User: What surface does this nanobody cover on Rpo4, an RNA polymerase subunit from Staphylothermus marinus?

Target: MSRKPEFRVIETRLLSNPEALKLLSKAHSRIMEKEASAPFMIVKTLDYLKKFSKIDPDKAEEIRNILENYGLREESIVMLMNICPRNVDEARILLEYEERFIETKVVEEIVDKLKQYCRET

Starting nanobody: QVQLVESGGGLVQAGGSLRLSCAASERSSFISRMGWFRQAPGKEREFVAAISLLFGSTDYADSVKGRFTISRDNNKNTISLQMNSLKPEDTAVYYCAASYDVGPLTDPEDANHWGQGTQVTVSS

This is the structural model for those sequences.
Amino acid sequence: MSRKPEFRVIETRLLSNPEALKLLSKAHSRIMEKEASAPFMIVKTLDYLKKFSKIDPDKAEEIRNILENYGLREESIVMLMNICPRNVDEARILLEYEERFIETKVVEEIVDKLKQYCRET
Amino acid sequence: QVQLVESGGGLVQAGGSLRLSCAASERSSFISRMGWFRQAPGKEREFVAAISLLFGSTDYADSVKGRFTISRDNNKNTISLQMNSLKPEDTAVYYCAASYDVGPLTDPEDANHWGQGTQVTVSS
């Protein structure tokens, strides 16, 4: 039986798929330095994240910072990074959390920035 | 255990070309990046080039940019290094490296696996 952890959650942060992949990949690498194999759930989650992440994890922080400069909510940023919308119409669906109208020119800029980081497929 | 098998080294005149290849001994979704390092006698092992097996993004040392091209083959755990415009300064043992971490593979400490090395000698 364990006692209450010695830490408390101060803050949580929503992670996009590529950000989660980056963190889990590092943890997996550490496990593989000590163990012959990693826990099954880690392997399955990595398989999912590698299949569905559309942004290189190494570049994920960079594009997240760019999107934050537009004053977007965390939820919107994560949805944009996970989905990689290809046009303004797709992006507007993901921006519903903003509860405000964002000018089409700004939405176009957001889509153009994402295209520099998002892989096709 | 993953084993990396290198090929393609040799002797070539300055200005010439060589193509190195490296294959992992087994298919593993755990390998995220592969790349090349090199070591000349009496020097530390230094980064040359790396590629993400999943995303295809590449990194190059400044000394080889524009002359060397790293690529992935149809087998996801196989990479090649096309070396053009070779200089005597490129003479070294070239080592294939692989990493489980999705972060950059630009420091020898980032590698989880190493190949045995292949000699590249560039003569004047």

Advisor: It covers a helical face, including target residues 21–33 and 43–50, along with the stretch through D58 and the outlying R119. Numbering runs sequentially along each chain, with no antibody scheme. All structures and binding outcomes here come from computation, not measurement.

User: In CDR3, P104 rests against target D58. If P104N were made, would binding suffer?

Advisor: No, predicted binding improves, and this becomes the working design. N104 only grazes D58, so contacts don't explain the gain. Removing proline may let the loop settle more comfortably.

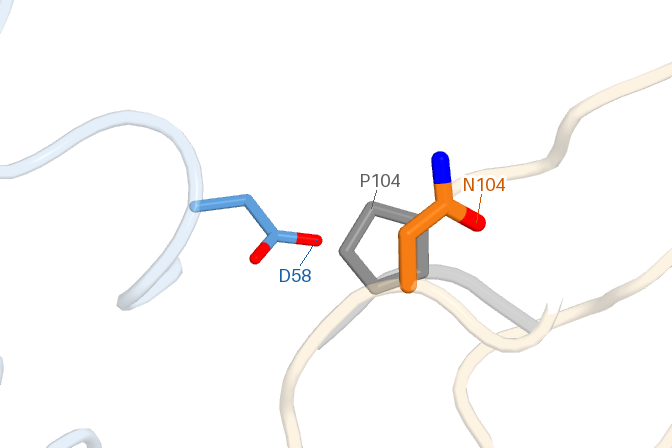
P104N beside target D58, with the old side chain gray, the new one orange and target residues blue. Each close-up shows one of several predicted models, with close polar atoms joined by dashes; the text counts only contacts that most of the models share.

User: Binder S57 hydrogen-bonds to target D56, D101 forms a salt bridge with K26, and N112 hydrogen-bonds to target S29. Is S57V/D101G/N112H likely to make the binder stickier?

Advisor: No, it is expected to be far less sticky, so it is dropped. No reliable pose emerges. Disturbing three polar contacts together may cost too much, but no single mutation can be blamed.

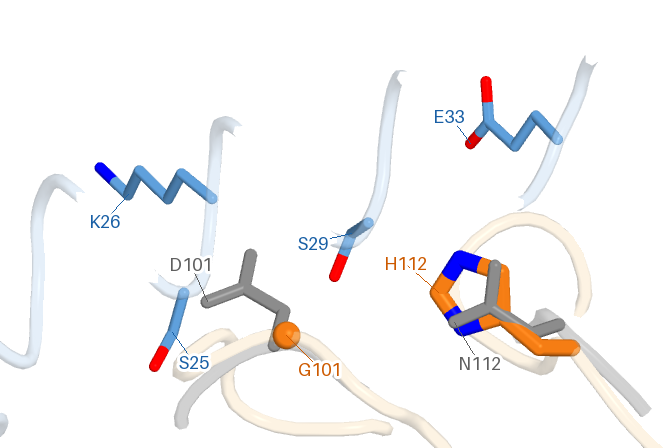
D101G and N112H near target S25, K26, S29 and E33.

User: Binder Y100 lies against the target's H28, S29 and M32. How is binding affected by Y100H?

Advisor: Very negatively in the prediction, and tyrosine stays. The complex cannot be modelled with confidence. Histidine, smaller and more polar, probably covers this stretch of helix less well.

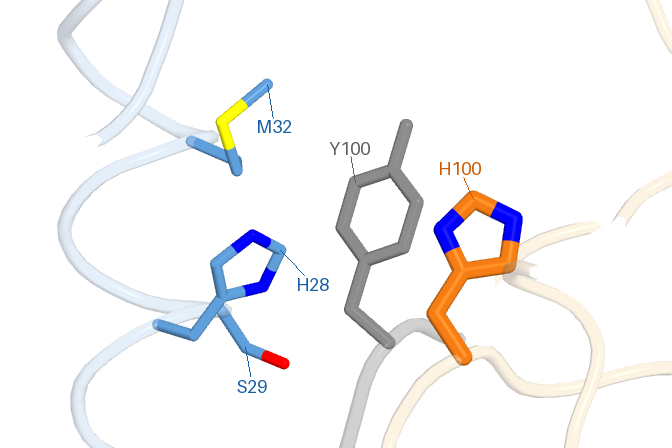
Y100H with target H28, S29 and M32.

User: In CDR1, F30 touches target H28 and V43. Could F30L boost affinity?

Advisor: Yes, it is predicted to, and it joins the working design. L30 keeps both contacts and adds a backbone hydrogen bond to target K50, while binder N112 settles against target S29. Leucine may fit between these helices more easily than a rigid ring.

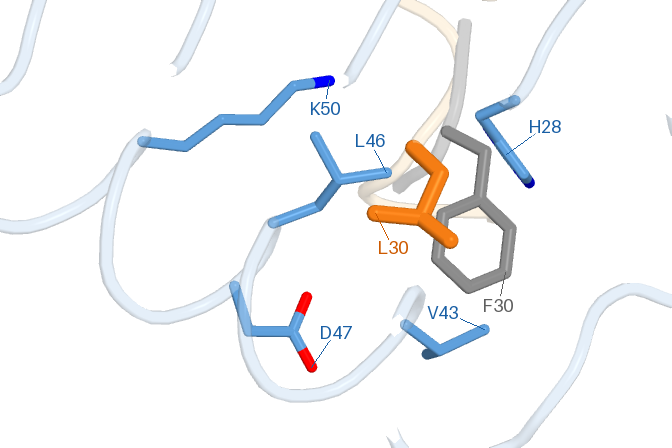
F30L among target H28, V43, L46, D47 and K50.

User: Binder S32 hydrogen-bonds to target K50. If S32D were made, would binding suffer?

Advisor: Yes, predicted binding suffers badly, so it is discarded. D32 does form a salt bridge with K50, and two contacts appear elsewhere. However, L30 loses its bond to K50, and binder V102 and N112 lose packing. The bridge may not repay the cost of stripping water from a carboxylate.

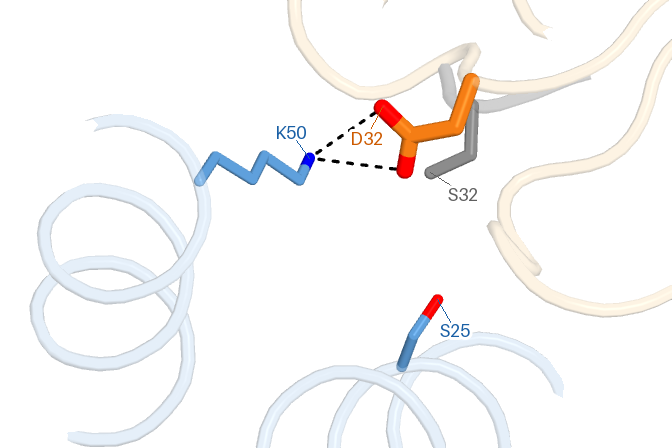
S32D with target S25 and K50.

User: In CDR2, F55 sits against the target's I55, D56, P57 and R119. Is F55W likely to make the binder stickier?

Advisor: No, modelled binding is about the same, and phenylalanine stays. Tryptophan keeps those contacts and also reaches target S53 and K54. The site seems to accept a larger ring without rewarding it.

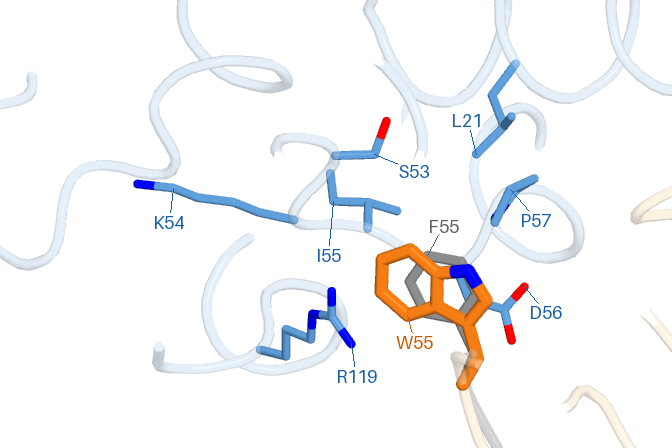
F55W with target L21, S53 through P57, and R119.

User: Binder S99 just brushes target S29. How is binding affected by S99T?

Advisor: It isn't, really, according to the prediction, so serine remains. Threonine is equally peripheral, and its extra methyl group apparently finds little to touch.

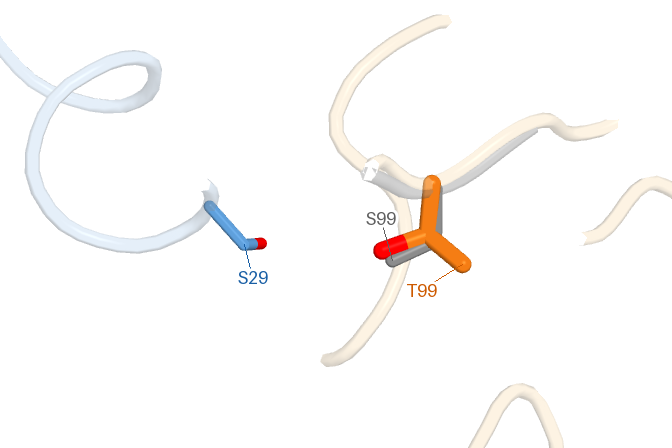
S99T near target S29.

User: Binder S32 hydrogen-bonds to target K50, L54 contacts K50 and R119, and G103 scarcely reaches D58. Could S32M/L54I/G103T boost affinity?

Advisor: Yes, computed affinity rises, and all three enter the working design. Binder M32 and I54 lie against K50, I54 makes a backbone hydrogen bond to R119, and T103 contacts K22, P57 and D58. Binder F55 also gains target L21 and S57 bonds to D58, though L30 loses its bond to K50. Fuller packing, partly along lysine's hydrocarbon stem, is a plausible cause, but the credit belongs to the set.

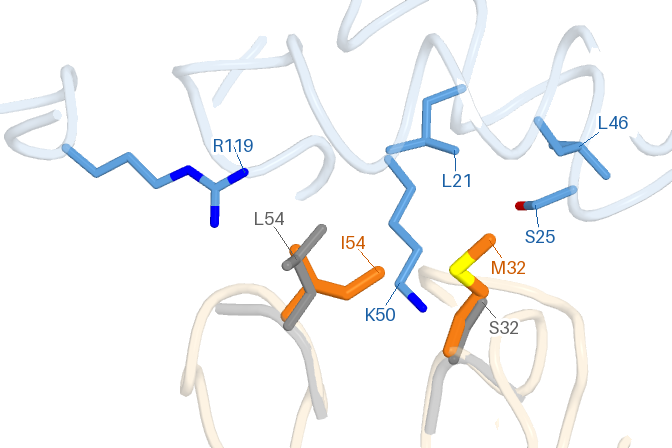
L54I and S32M with target L21, S25, L46, K50 and R119.

User: Binder L30 now touches target H28, V43 and L46. I54 meets K50 and R119, while V102 covers L21, S25 and P57, with a backbone bond to S25. If L30I/I54T/V102I were made, would binding suffer?

Advisor: Yes, it is predicted to weaken, so the working design stands. I102 keeps valine's contacts, but I30 no longer reaches L46, T54 loses the R119 bond, and binder N112 packs less against target S29. Those losses may outweigh a new contact between binder M32 and target L46.

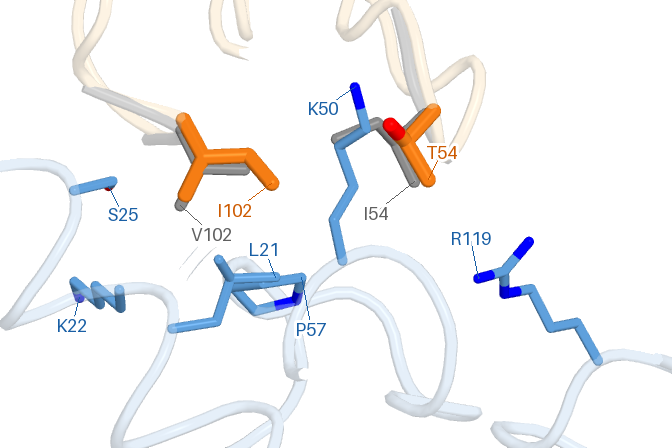
V102I and I54T with target L21, K22, S25, K50, P57 and R119.

User: Binder S29 has a backbone bond to target K50, I54 meets K50 and R119, and D101 pairs with K26. Is S29Y/I54D/D101Q likely to make the binder stickier?

Advisor: No, binding is expected to be about unchanged, and none is kept. Y29 adds contact with target D47, and D54 forms a salt bridge with K50, both retaining their backbone bonds. Q101 gives up its salt bridge but touches target K26 and S29. Gains and losses may cancel, and the K26 bridge seems dispensable in this combination.

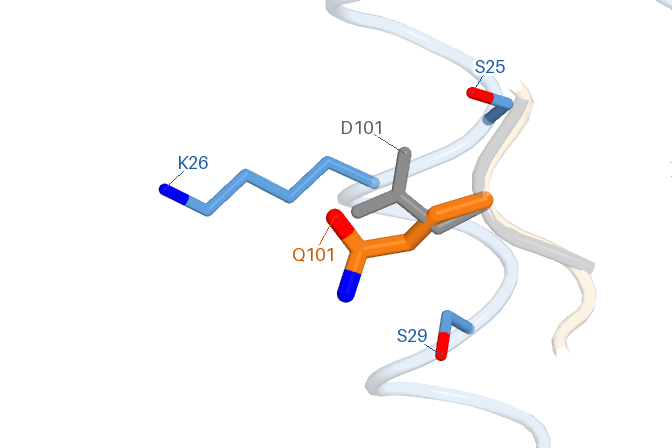
D101Q with target S25, K26 and S29.

User: Binder M32 rests on target K50, F55 spans L21, S53, I55, D56, P57 and R119, and S99 skims target S29. How is binding affected by M32Y/F55Y/S99Q?

Advisor: The predicted effect is strongly negative, so the set is dropped. There is no trustworthy pose to inspect. All three side chains grow, so crowding is possible, but their effects cannot be separated.

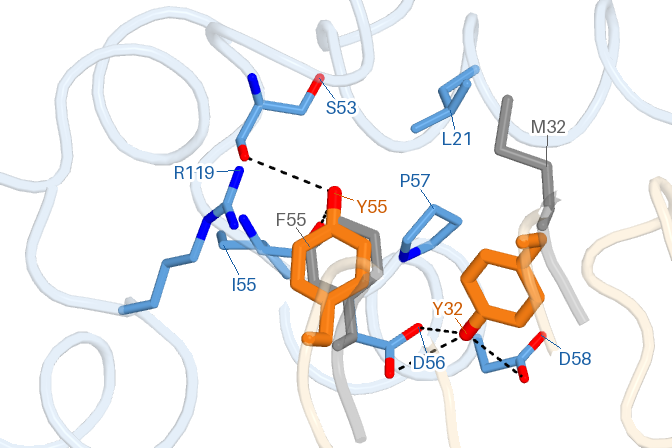
F55Y and M32Y near target L21, S53, I55 through D58, and R119.

User: With binder F55 making those same contacts, could F55I alone boost affinity?

Advisor: No, it is predicted to reduce binding sharply, and phenylalanine stays. Isoleucine keeps target I55, D56 and R119 but loses L21, S53 and P57. Binder I54 picks up L21 and P57, while S57, V102 and T103 each lose a contact. Since tryptophan is tolerated, this site probably needs a broad aromatic face.

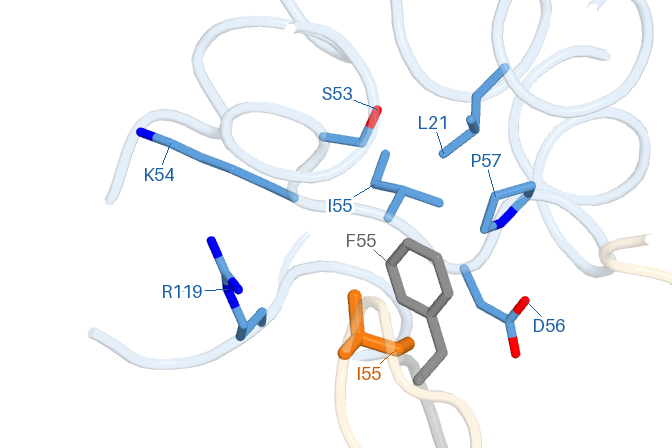
F55I with target L21, S53 through P57, and R119.

User: Binder T103 touches target K22, P57 and D58. If T103L were made, would binding suffer?

Advisor: No, it is predicted to hold steady, and threonine is retained. Leucine touches the same residues, although binder R33 and D101 lose their salt bridges and S57 loses its bond to D58. Extra nonpolar surface may compensate, or those exposed links may contribute little.

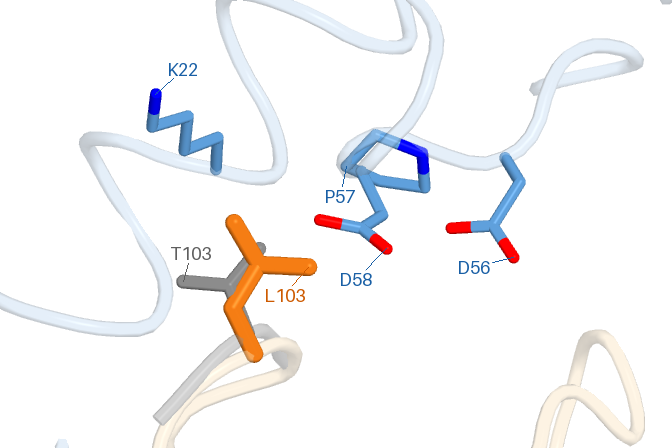
T103L with target K22, D56, P57 and D58.

User: Binder D110 makes only glancing contact with target S29. Is D110S likely to make the binder stickier?

Advisor: No, computed binding stays level, so aspartate remains. Serine also sits at the fringe, where charge seems to matter little. Binder S57 again loses its bond to D58 at no evident cost.

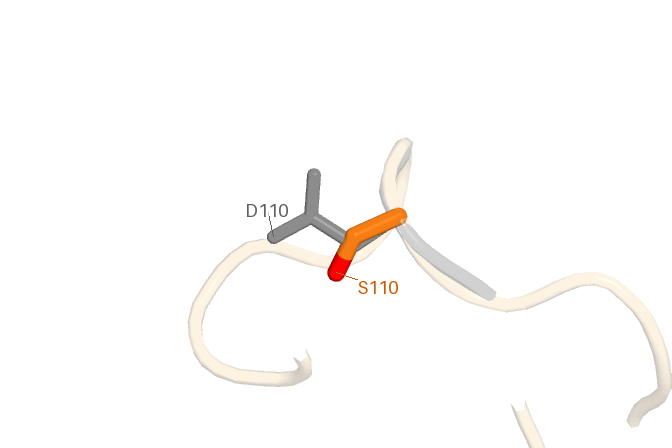
D110S, with no target residue close enough to be drawn.

User: Binder L30 contacts target H28, V43 and L46, V102 covers L21, S25 and P57, and N104 grazes K26. How is binding affected by L30D/V102G/N104E?

Advisor: Very negatively, by prediction, and the set is rejected. D30 loses V43 and L46 and brings its negative charge close to target D47. G102 keeps only the backbone bond to S25, and E104 remains marginal. Binder R33 and S57 also lose their links to D58. Lost hydrophobic packing and charge repulsion probably contribute, in unknown shares.

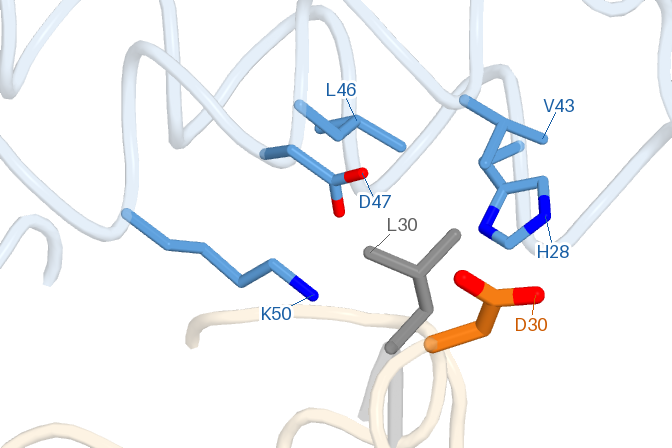
L30D among target H28, V43, L46, D47 and K50.

User: Which design comes out best, and what does this target want from a binder?

Advisor: The best carries F30L/S32M/L54I/G103T/P104N. It is predicted to bind far better than the start, with a confidently modelled interface.

Final nanobody: QVQLVESGGGLVQAGGSLRLSCAASERSSLIMRMGWFRQAPGKEREFVAAISLIFGSTDYADSVKGRFTISRDNNKNTISLQMNSLKPEDTAVYYCAASYDVTNLTDPEDANHWGQGTQVTVSS

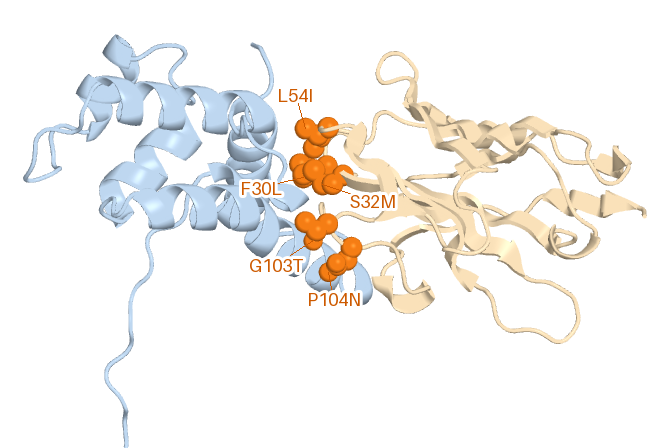
The final complex, with the target pale blue, the binder pale orange and side chains that differ from the start as orange spheres.

The predictions favor two aromatic anchors on the binder: phenylalanine or tryptophan at 55, beside target P57 and R119, and tyrosine at 100, over target H28, S29 and M32. They favor leucine at 30, against target V43 and L46, and asparagine over proline at 104.

Methionine at 32, isoleucine at 54 and threonine at 103 are favored as a group, packing around the target's K50, K22 and P57, with leucine also acceptable at 103. Binder V102 covers target L21 and S25, while R33, S57, D101 and N112 supply polar contacts whose individual worth is uncertain. The modest changes at 99 and 110 make little difference.

The predictions argue against isoleucine at 55, histidine at 100 and aspartate at 32. With less certainty, they also discourage an acid at 30, glycine at 102 and removing several polar contacts together. On this surface, well-fitted packing appears to count for more than an added salt bridge.